Fitting a helical minibinder to a Burkholderia transcobalamin-like domain

The chemical problem at this site was to cover a surface of mixed character with a few fairly rigid helices. The target, a transcobalamin-like C-terminal domain-containing protein from Burkholderia, presented aromatic and aliphatic side chains on its strands, flanked by loops in which hydrophobic residues lay among charges, small polar groups and exposed backbone. A binder had to bury the greasy parts without stranding the polar ones away from water.

Target sequence: MTFRHPDQNPAVSTNNTKEGRVSHIDHQYGDLVMTNSVANQFVDWGSEFHNPPWQANDGIAIAPGVTTVFDLLTADGVSPALSPQSQGSGASLFVTALGGVEANQGGNGYWWVYFVNGQMPDVSCAVYTLQPGDSVAWDYKHYSSGLKQAVHPPLV

Starting minibinder sequence: DEERALRIIKAREFHNLLREIKRENPELLDDEEALAKIFEERFEEAEEFFKENPGADFDDFLDYLR

The two are predicted to dock like this:
């Protein structure tokens, strides 16, 4: 049985991307990370506070049940860097800045809130452990707005 | 400084009060008018408390609220 595609880089050799991707992703987390052990992250500042107004980083390698929502902010798949700032620790940790945009900046009444799979957890991002396929959203929201995850327009 | 410290305390109270609302009255999360009133009143109360109690910390504020 001859594999015509591996020696010519045809459509079958596009599956080599999975093998190469796995080897490149695993080096940071040892053997805990598999090809399907990824999470997605979307950060929405809104156009008033940041340019670009959102950032999406998909397929970020995680260690299931170990990597927290807070850890994901500084993961290797996050580019440009979000440079998160925070207060507190563990169950009391909350994010105070992403991308240079601060919570309650100048008294503006906006805060960083996060969602996992469209739901706002009732725990700190530092204790929420991720599972494969989780989608995390960070929204910079005014305290008087509806506290549901913002509908993100498609990236162009 | 004290202005920066107050901004941090309000951020901490925002997250604390948001957790309480989600636990006890989750229907309010879609009521913009109620949220605005709840948070505005609590932030004003924090400003007054720390103005009158400059050595206090966040736990002292929680005790003050009950």
């Amino acid at each position: 049985m001859t594999f015509r595609h591996p020696d010519q880089n045809p459509a079958v050799s596009t599956n080599n991307t999975k093998e190469g991707r796995v080897s490149h992703i695993d080096h940071q987390y040892g053997d805990l990370v598999m090809t399907n052990s990824v999470a997605n992250q979307f950060v929405d500042w809104g156009s008033e506070f940041h340019n670009p107004p959102w950032q999406a980083n998909d397929g970020i390698a995680i260690a299931p049940g170990v990597t927290t929502v807070f850890d994901l902010l500084t993961a290797d798949g996050v580019s440009p860097a979000l440079s998160p700032q925070s207060q507190g620790s563990g169950a009391s940790l909350f994010v105070t800045a992403l991308g240079g945009v601060e919570a309650n900046q100048g008294g503006n009444g906006y805060w960083w809130v996060y969602f996992v799979n469209g739901q706002m957890p009732d725990v700190s991002c530092a204790v929420y452990t991720l599972q494969p396929g989780d989608s995390v959203a960070w929204d910079y929201k005014h305290y008087s707005s509806g506290l549901k995850q913002a509908v993100h327009p498609p990236l162009v | 400084d004290e202005e920066r410290a107050l901004r941090i305390i309000k951020a901490r109270e925002f997250h604390n009060l948001l957790r309480e609302i989600k636990r006890e009255n989750p229907e309010l999360l879609d009521d913009e008018e109620a949220l605005a009133k709840i948070f505005e009143e609590r932030f004003e109360e924090a400003e007054e408390f720390f103005k009158e109690n400059p050595g206090a910390d966040f736990d002292d504020f929680l005790d003050y609220l009950r």

All structures here were computer models, and every effect on binding was predicted from them rather than measured. The binder had 66 residues, so any higher residue number below belongs to the target. Each mutant was built on the best design up to that point, which I call the parent.

At the start, binder helix 1 lay across target F94, W111 and V113 and reached as far as M120 and D122. Helix 2 met target L147 and K148, and helix 3 followed the target loop from Y143 to L147.

The predicted outcome of A11->Y/K22->Y was a less stable complex. In helix 1, A11 had rested against target F94 and W111, and K22 against D122. The mutant could not be placed reliably on the target, so there were no new contacts to interpret. A tyrosine may have been too bulky beside those two rings, but either substitution could have been responsible. The starting design remained the parent.

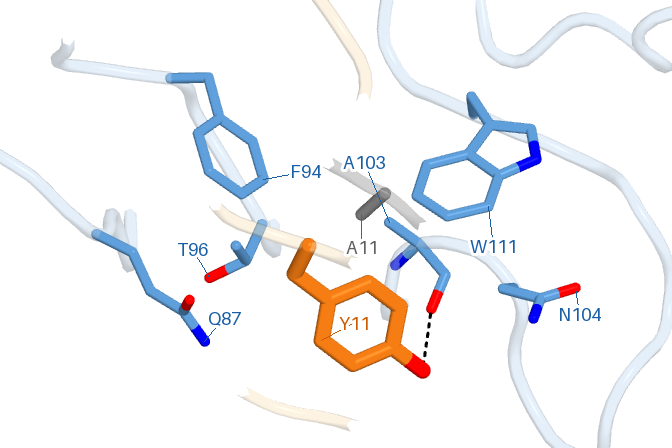
A11->Y is shown near target F94, T96 and W111, with the old side chain gray, the new one orange and the target residues blue. Throughout, dashed lines are the polar contacts of just the one model drawn; the discussion ignores those that don't recur across predictions.

When H15->Q/R19->F was introduced, the prediction was tighter binding. On helix 1, Q15 kept the histidine's contact with target F94. R19 had only grazed target A91 and D122, whereas F19 lay along P121, D122, V123 and S124. Nearby, binder L18 reached V113, and R23 gained a hydrogen bond to the D122 backbone. A flat ring probably covered this loop better than a flexible, charged chain, although the two substitutions were not tested apart. Both were carried forward.

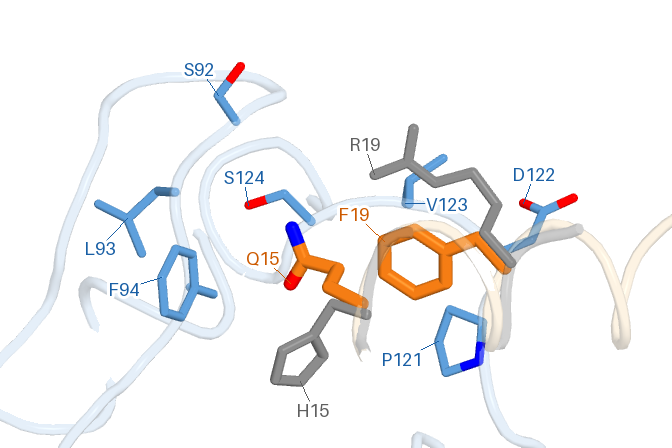
R19->F and H15->Q are shown with target L93, F94 and P121 through S124.

In predicted binding, A11->L/Q15->K fell far below the parent. Both helix 1 positions had touched target F94, with A11 also meeting W111, and the mutant gave no trustworthy arrangement of the complex. An ill-fitting leucine or a charge brought against the aromatic surface might explain this, but I could not distinguish them. Neither was kept.

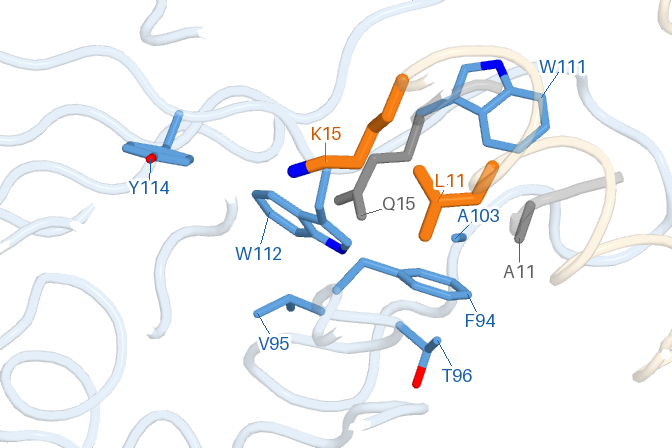
Q15->K and A11->L are shown with target F94, T96, W111 and W112.

Judged against the parent, R7->N/K10->L improved the modelled binding. These long basic residues early in helix 1 had made only glancing contacts, R7 with target E102 and N104, and K10 with N104 and W111. N7 now hydrogen-bonded to both the backbone and the side chain of N104, while L10 leaned on W111. A short amide facing a polar loop and a hydrocarbon facing an indole both made chemical sense, and the pair entered the parent together.

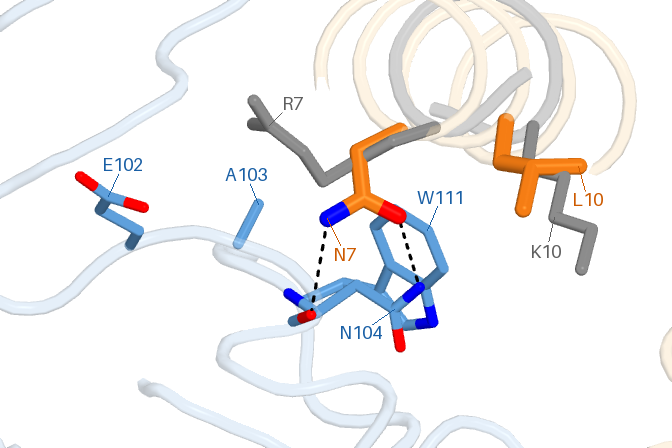
R7->N and K10->L are shown with target E102, A103, N104 and W111.

Following I8->T/E40->L, the binder was predicted to bind far more weakly. In helix 1, I8 had spanned target Q87 and F94, but threonine reached only Q87. In helix 3, L40 still touched target Y143 but could not make the glutamate's hydrogen bond to it, and binder E32 lost its bond to the G146 backbone. Hydrophobic cover and polar contacts went together, so either loss may have mattered. The parent stood.

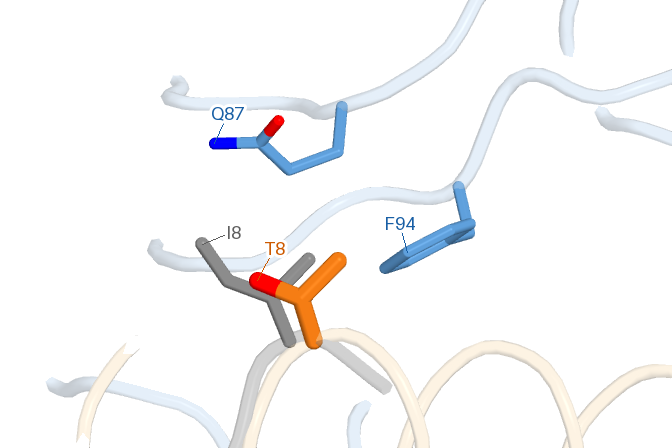
I8->T is shown with target Q87 and F94.

The computed effect of Q15->I/L29->M was to destabilize the complex severely. In the parent, Q15 touched target F94 and hydrogen-bonded to the L93 backbone; isoleucine, with no polar side-chain atoms, merely brushed F94 and W112. In helix 2, L29 had nestled against target M120 and L147 and shared a main-chain hydrogen bond with L147. Methionine scarcely reached either, and the bond disappeared. Binder A11, L18 and F19 also lost contacts, suggesting a wider loosening, and the mutant was dropped.

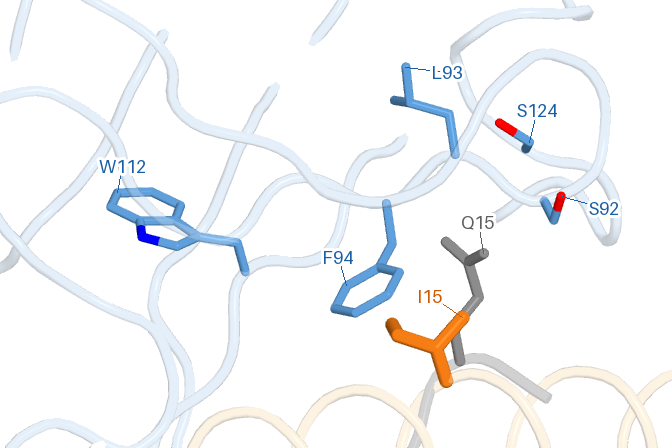
Q15->I is shown with target L93, F94 and W112.

With A11->I/F19->R introduced, the models showed much looser binding. I11 kept the alanine's contacts with target F94 and W111 and added T96 and A103. The restored R19, however, gave up the ring's hold on the P121 to S124 loop, and the bond from binder Q15 to L93 went too. The contacts pointed to position 19 as the likelier cause, without isolating it. The parent was unchanged.

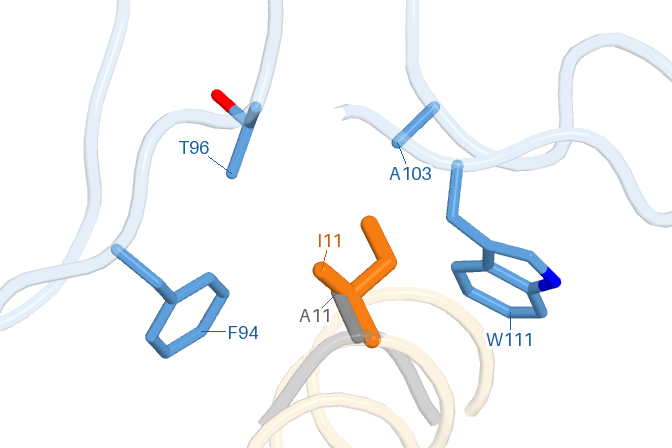
A11->I is shown with target F94, T96, A103 and W111.

The pair L35->D/A36->S underperformed the parent by a wide margin in predicted binding. In helix 3, S36 made a hydrogen bond to the backbone of target S144, where alanine had simply touched. D35 stayed against target L147, which put a carboxylate beside a hydrocarbon and probably carried a desolvation cost. The whole binder shifted, parting I8 from Q87 and L10 from W111. Neither substitution was retained.

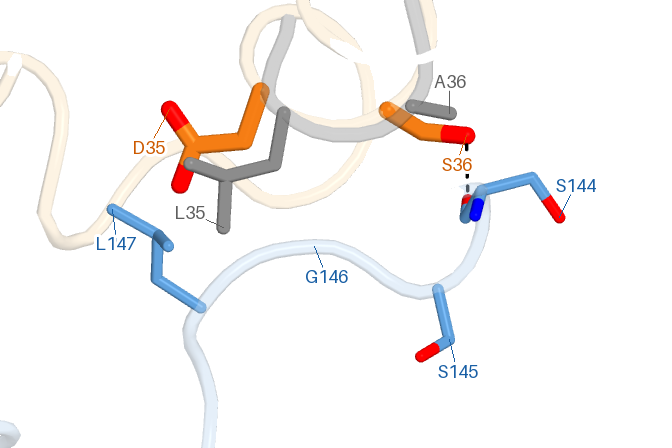
L35->D and A36->S are shown with target S144 through L147, with the old binder superimposed on the new placement.

Relative to the parent, N7->R/Q15->H greatly diminished the expected binding. Both substitutions restored starting residues. R7 formed a salt bridge with target E102 in place of the hydrogen bonds to N104, and H15 touched F94 without bonding to the L93 backbone. Farther along helix 1, K22 and R23 lost their bonds to the backbone of target M120 and D122. An ion pair apparently could not replace this network, and the parent kept its amides.

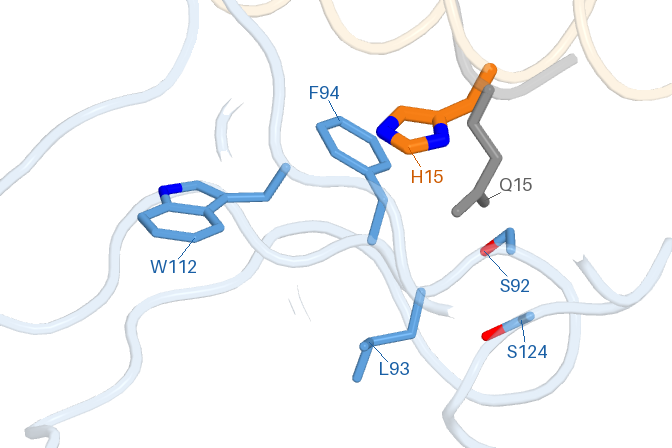
Q15->H is shown with target L93, F94 and W112.

After E32->M/L35->Q, the binder held the target much more weakly in the prediction. M32 lay against target S145 and G146 but lacked the glutamate's hydrogen bond to the G146 backbone. Q35 remained beside L147, while binder L29 lost its main-chain bond to that residue. As with aspartate, a polar group at 35 may have suited L147 poorly, though each came with another substitution. The mutant was set aside.

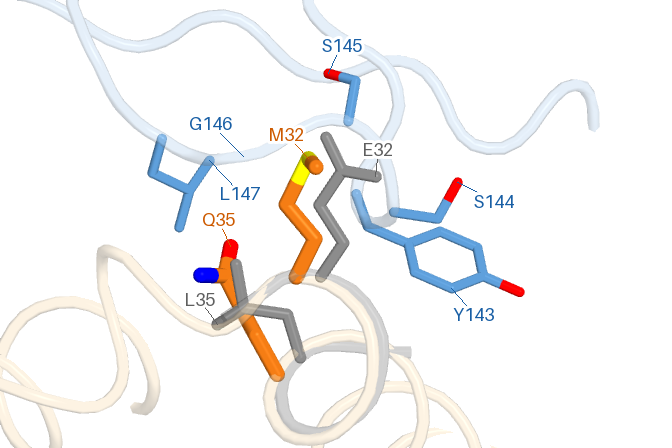
E32->M and L35->Q are shown with target Y143 through L147.

The modelled outcome of F14->W/K22->F was a far less stable complex. Binder F14 had sat among target W111, V113 and Y143, and K22 had touched M120 and D122 while bonding to the M120 backbone. No dependable binding geometry emerged. Tryptophan may have overfilled the space at 14, and a phenylalanine side chain could not donate a hydrogen bond, but the cause remained open. The parent was retained.

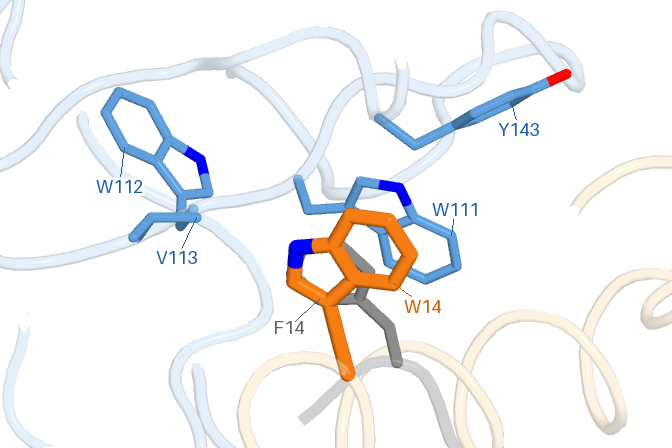
F14->W is shown with target W111, W112, V113 and Y143.

Introducing L29->Q/F39->W gave much looser predicted binding. L29 had tied helix 2 to target M120 and L147, and F39 in helix 3 had rested on Y143. The mutant's position on the target was too uncertain to yield contacts. I could only suspect lost hydrophobic cover at 29, crowding at 39, or both. Neither change went forward.

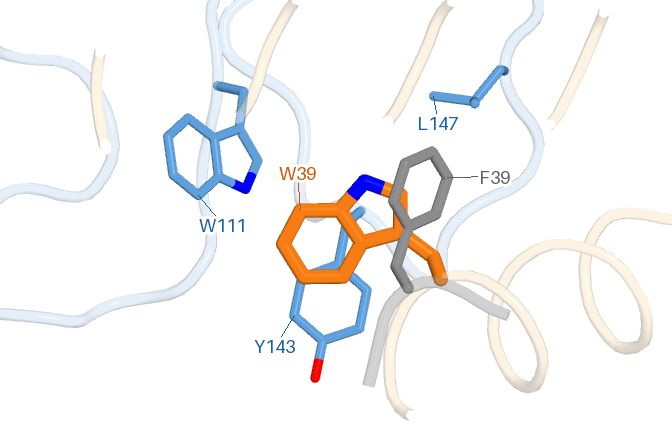
F39->W is shown with target W111, Y143 and L147, with the mutant superimposed on the earlier design's placement.

Set against the parent, N7->Q/R12->I fell short in computed binding. Q7 still hydrogen-bonded to the target N104 side chain but no longer to its backbone, while I12 touched F94 as arginine had. The extra methylene may have carried the amide out of register with the loop, though a cost at 12 could not be excluded. The parent stayed.

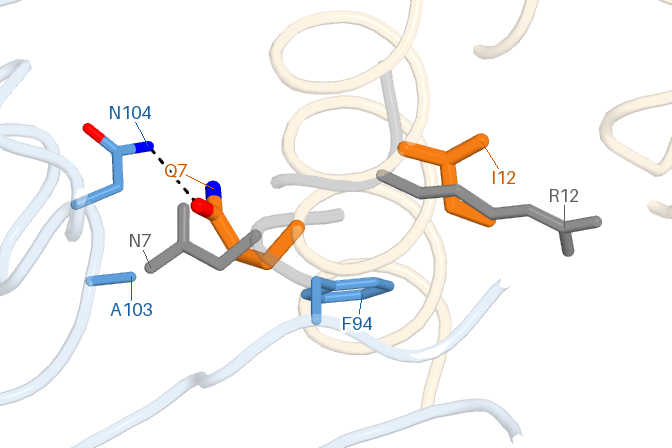
N7->Q and R12->I are shown with target F94, A103 and N104.

Compared with the parent, A11->I/A36->K conferred better predicted binding. I11 again extended beyond target F94 and W111 to T96 and A103, this time with F19 in place, and binder N7 gained a hydrogen bond to the A103 backbone. K36 kept the alanine's contact with S144; around it, E32 reached S144 and L35 reached G146, although E32 lost its backbone hydrogen bond. Isoleucine plausibly filled space that alanine had left empty, which would put the earlier A11->I/F19->R result down to the arginine, but K36 may also have helped. This mutant became the parent.

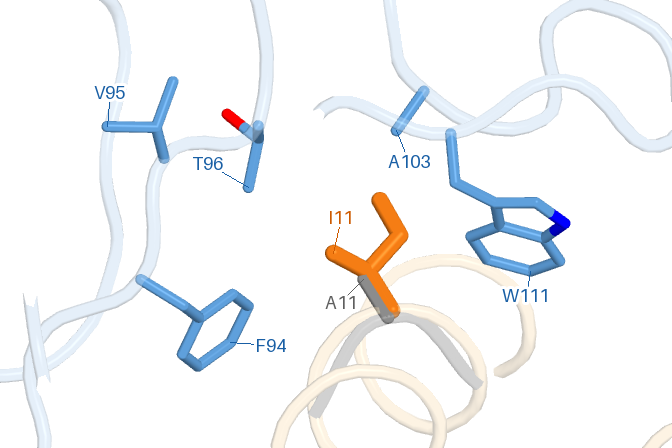
A11->I is shown with target F94, V95, T96, A103 and W111.

Following R12->N/F43->H, the binder was expected to bind far more weakly. N12 still touched target F94. In helix 3, F43 had bridged target W111 and Y143, whereas histidine reached only Y143, and binder L10 and I11 also came away from W111. The smaller, more polar ring may have undone the hydrophobic cluster around that tryptophan, though its effect was not isolated. The parent stood.

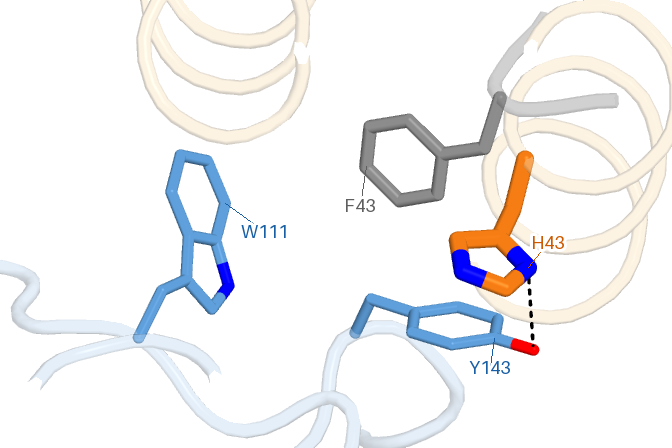
F43->H is shown with target W111 and Y143.

The predicted result of D30->K/F39->W was a much less stable complex. D30 in helix 2 had formed a salt bridge with target K148, and F39 had lain against Y143 and L147. As with the earlier mutant carrying W39, no credible placement emerged, which cast suspicion on the larger ring, although lysine facing K148 could also have been repulsive. Neither was kept.

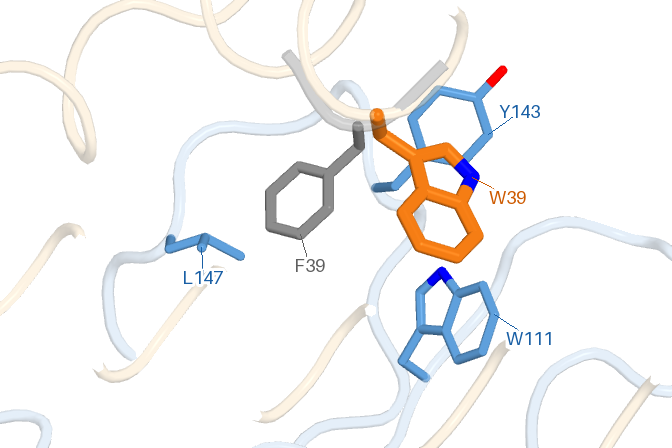
F39->W is shown with target W111, Y143 and L147.

When F19->R/E40->D was introduced, modelled binding became looser. R19 found a hydrogen bond to the target A91 backbone and touched S124, but left P121, D122 and V123. D40 added a hydrogen bond to target Y143, which E40 in this parent only touched. Binder Q15 switched its backbone partner from L93 to W112, and R23 lost its bond to the D122 backbone. The new polar contacts seemingly did not repay the loss of the ring, and the pair was rejected.

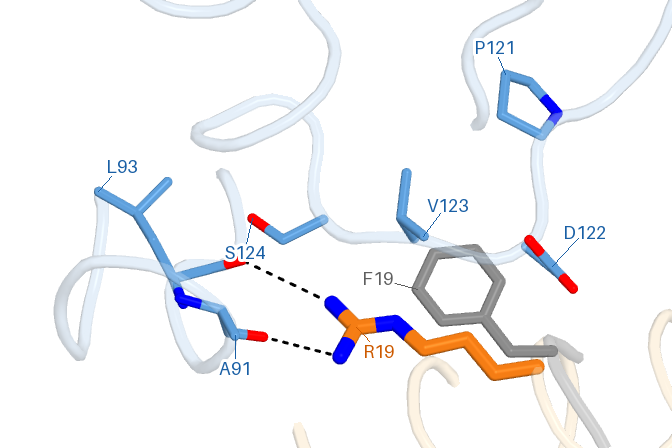
F19->R is shown with target A91, L93 and P121 through S124.

In predicted binding, E24->K/E40->D roughly matched the parent. Position 24 in helix 1 had no consistent target contact with either charge. D40 exchanged the glutamate's packing against target Y143 for a hydrogen bond, and binder F14 regained contact with Y143. Aspartate thus seemed tolerated, implicating F19->R in the preceding loss. The parent was kept.

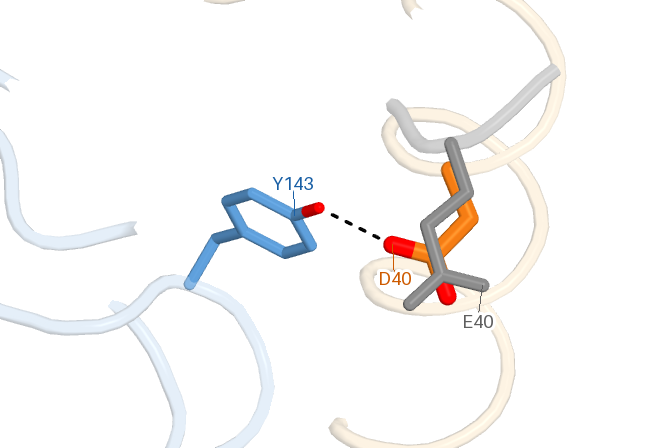
E40->D is shown with target Y143.

The best design overall carried R7->N/K10->L/A11->I/H15->Q/R19->F/A36->K. It was predicted to bind far better than the start, and its interface was modelled with confidence.

Final sequence: DEERALNIILIREFQNLLFEIKRENPELLDDEEALKKIFEERFEEAEEFFKENPGADFDDFLDYLR

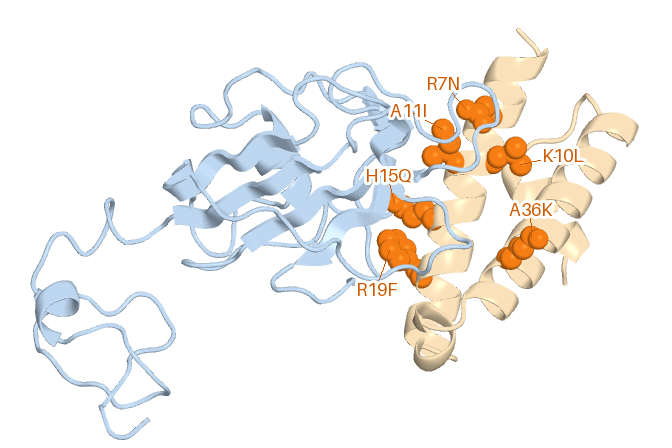
The whole final complex is shown with the target pale blue, the binder pale orange and the side chains that differ from the start as orange spheres.

Since substitutions came in pairs, the preferences at single positions remained inferences. The predictions favored hydrophobic cover over target F94, W111, V113 and Y143, supplied by binder I8, L10, I11, F14, L18, F39 and F43. They also favored phenylalanine at 19 along the P121 to S124 loop and leucines at 29 and 35 against L147. Around these, they favored polar groups of suitable reach: N7 at target A103 and N104, Q15 at the L93 backbone, K22 and R23 at M120 and D122, and D30 opposite K148. They disfavored mutants that placed large aromatics at 11 or 22, enlarged F14 or F39 to tryptophan, made 29, 35 or 43 more polar, returned arginine to 19, or gave up the hydrogen bonds from N7 and Q15 to the target backbone.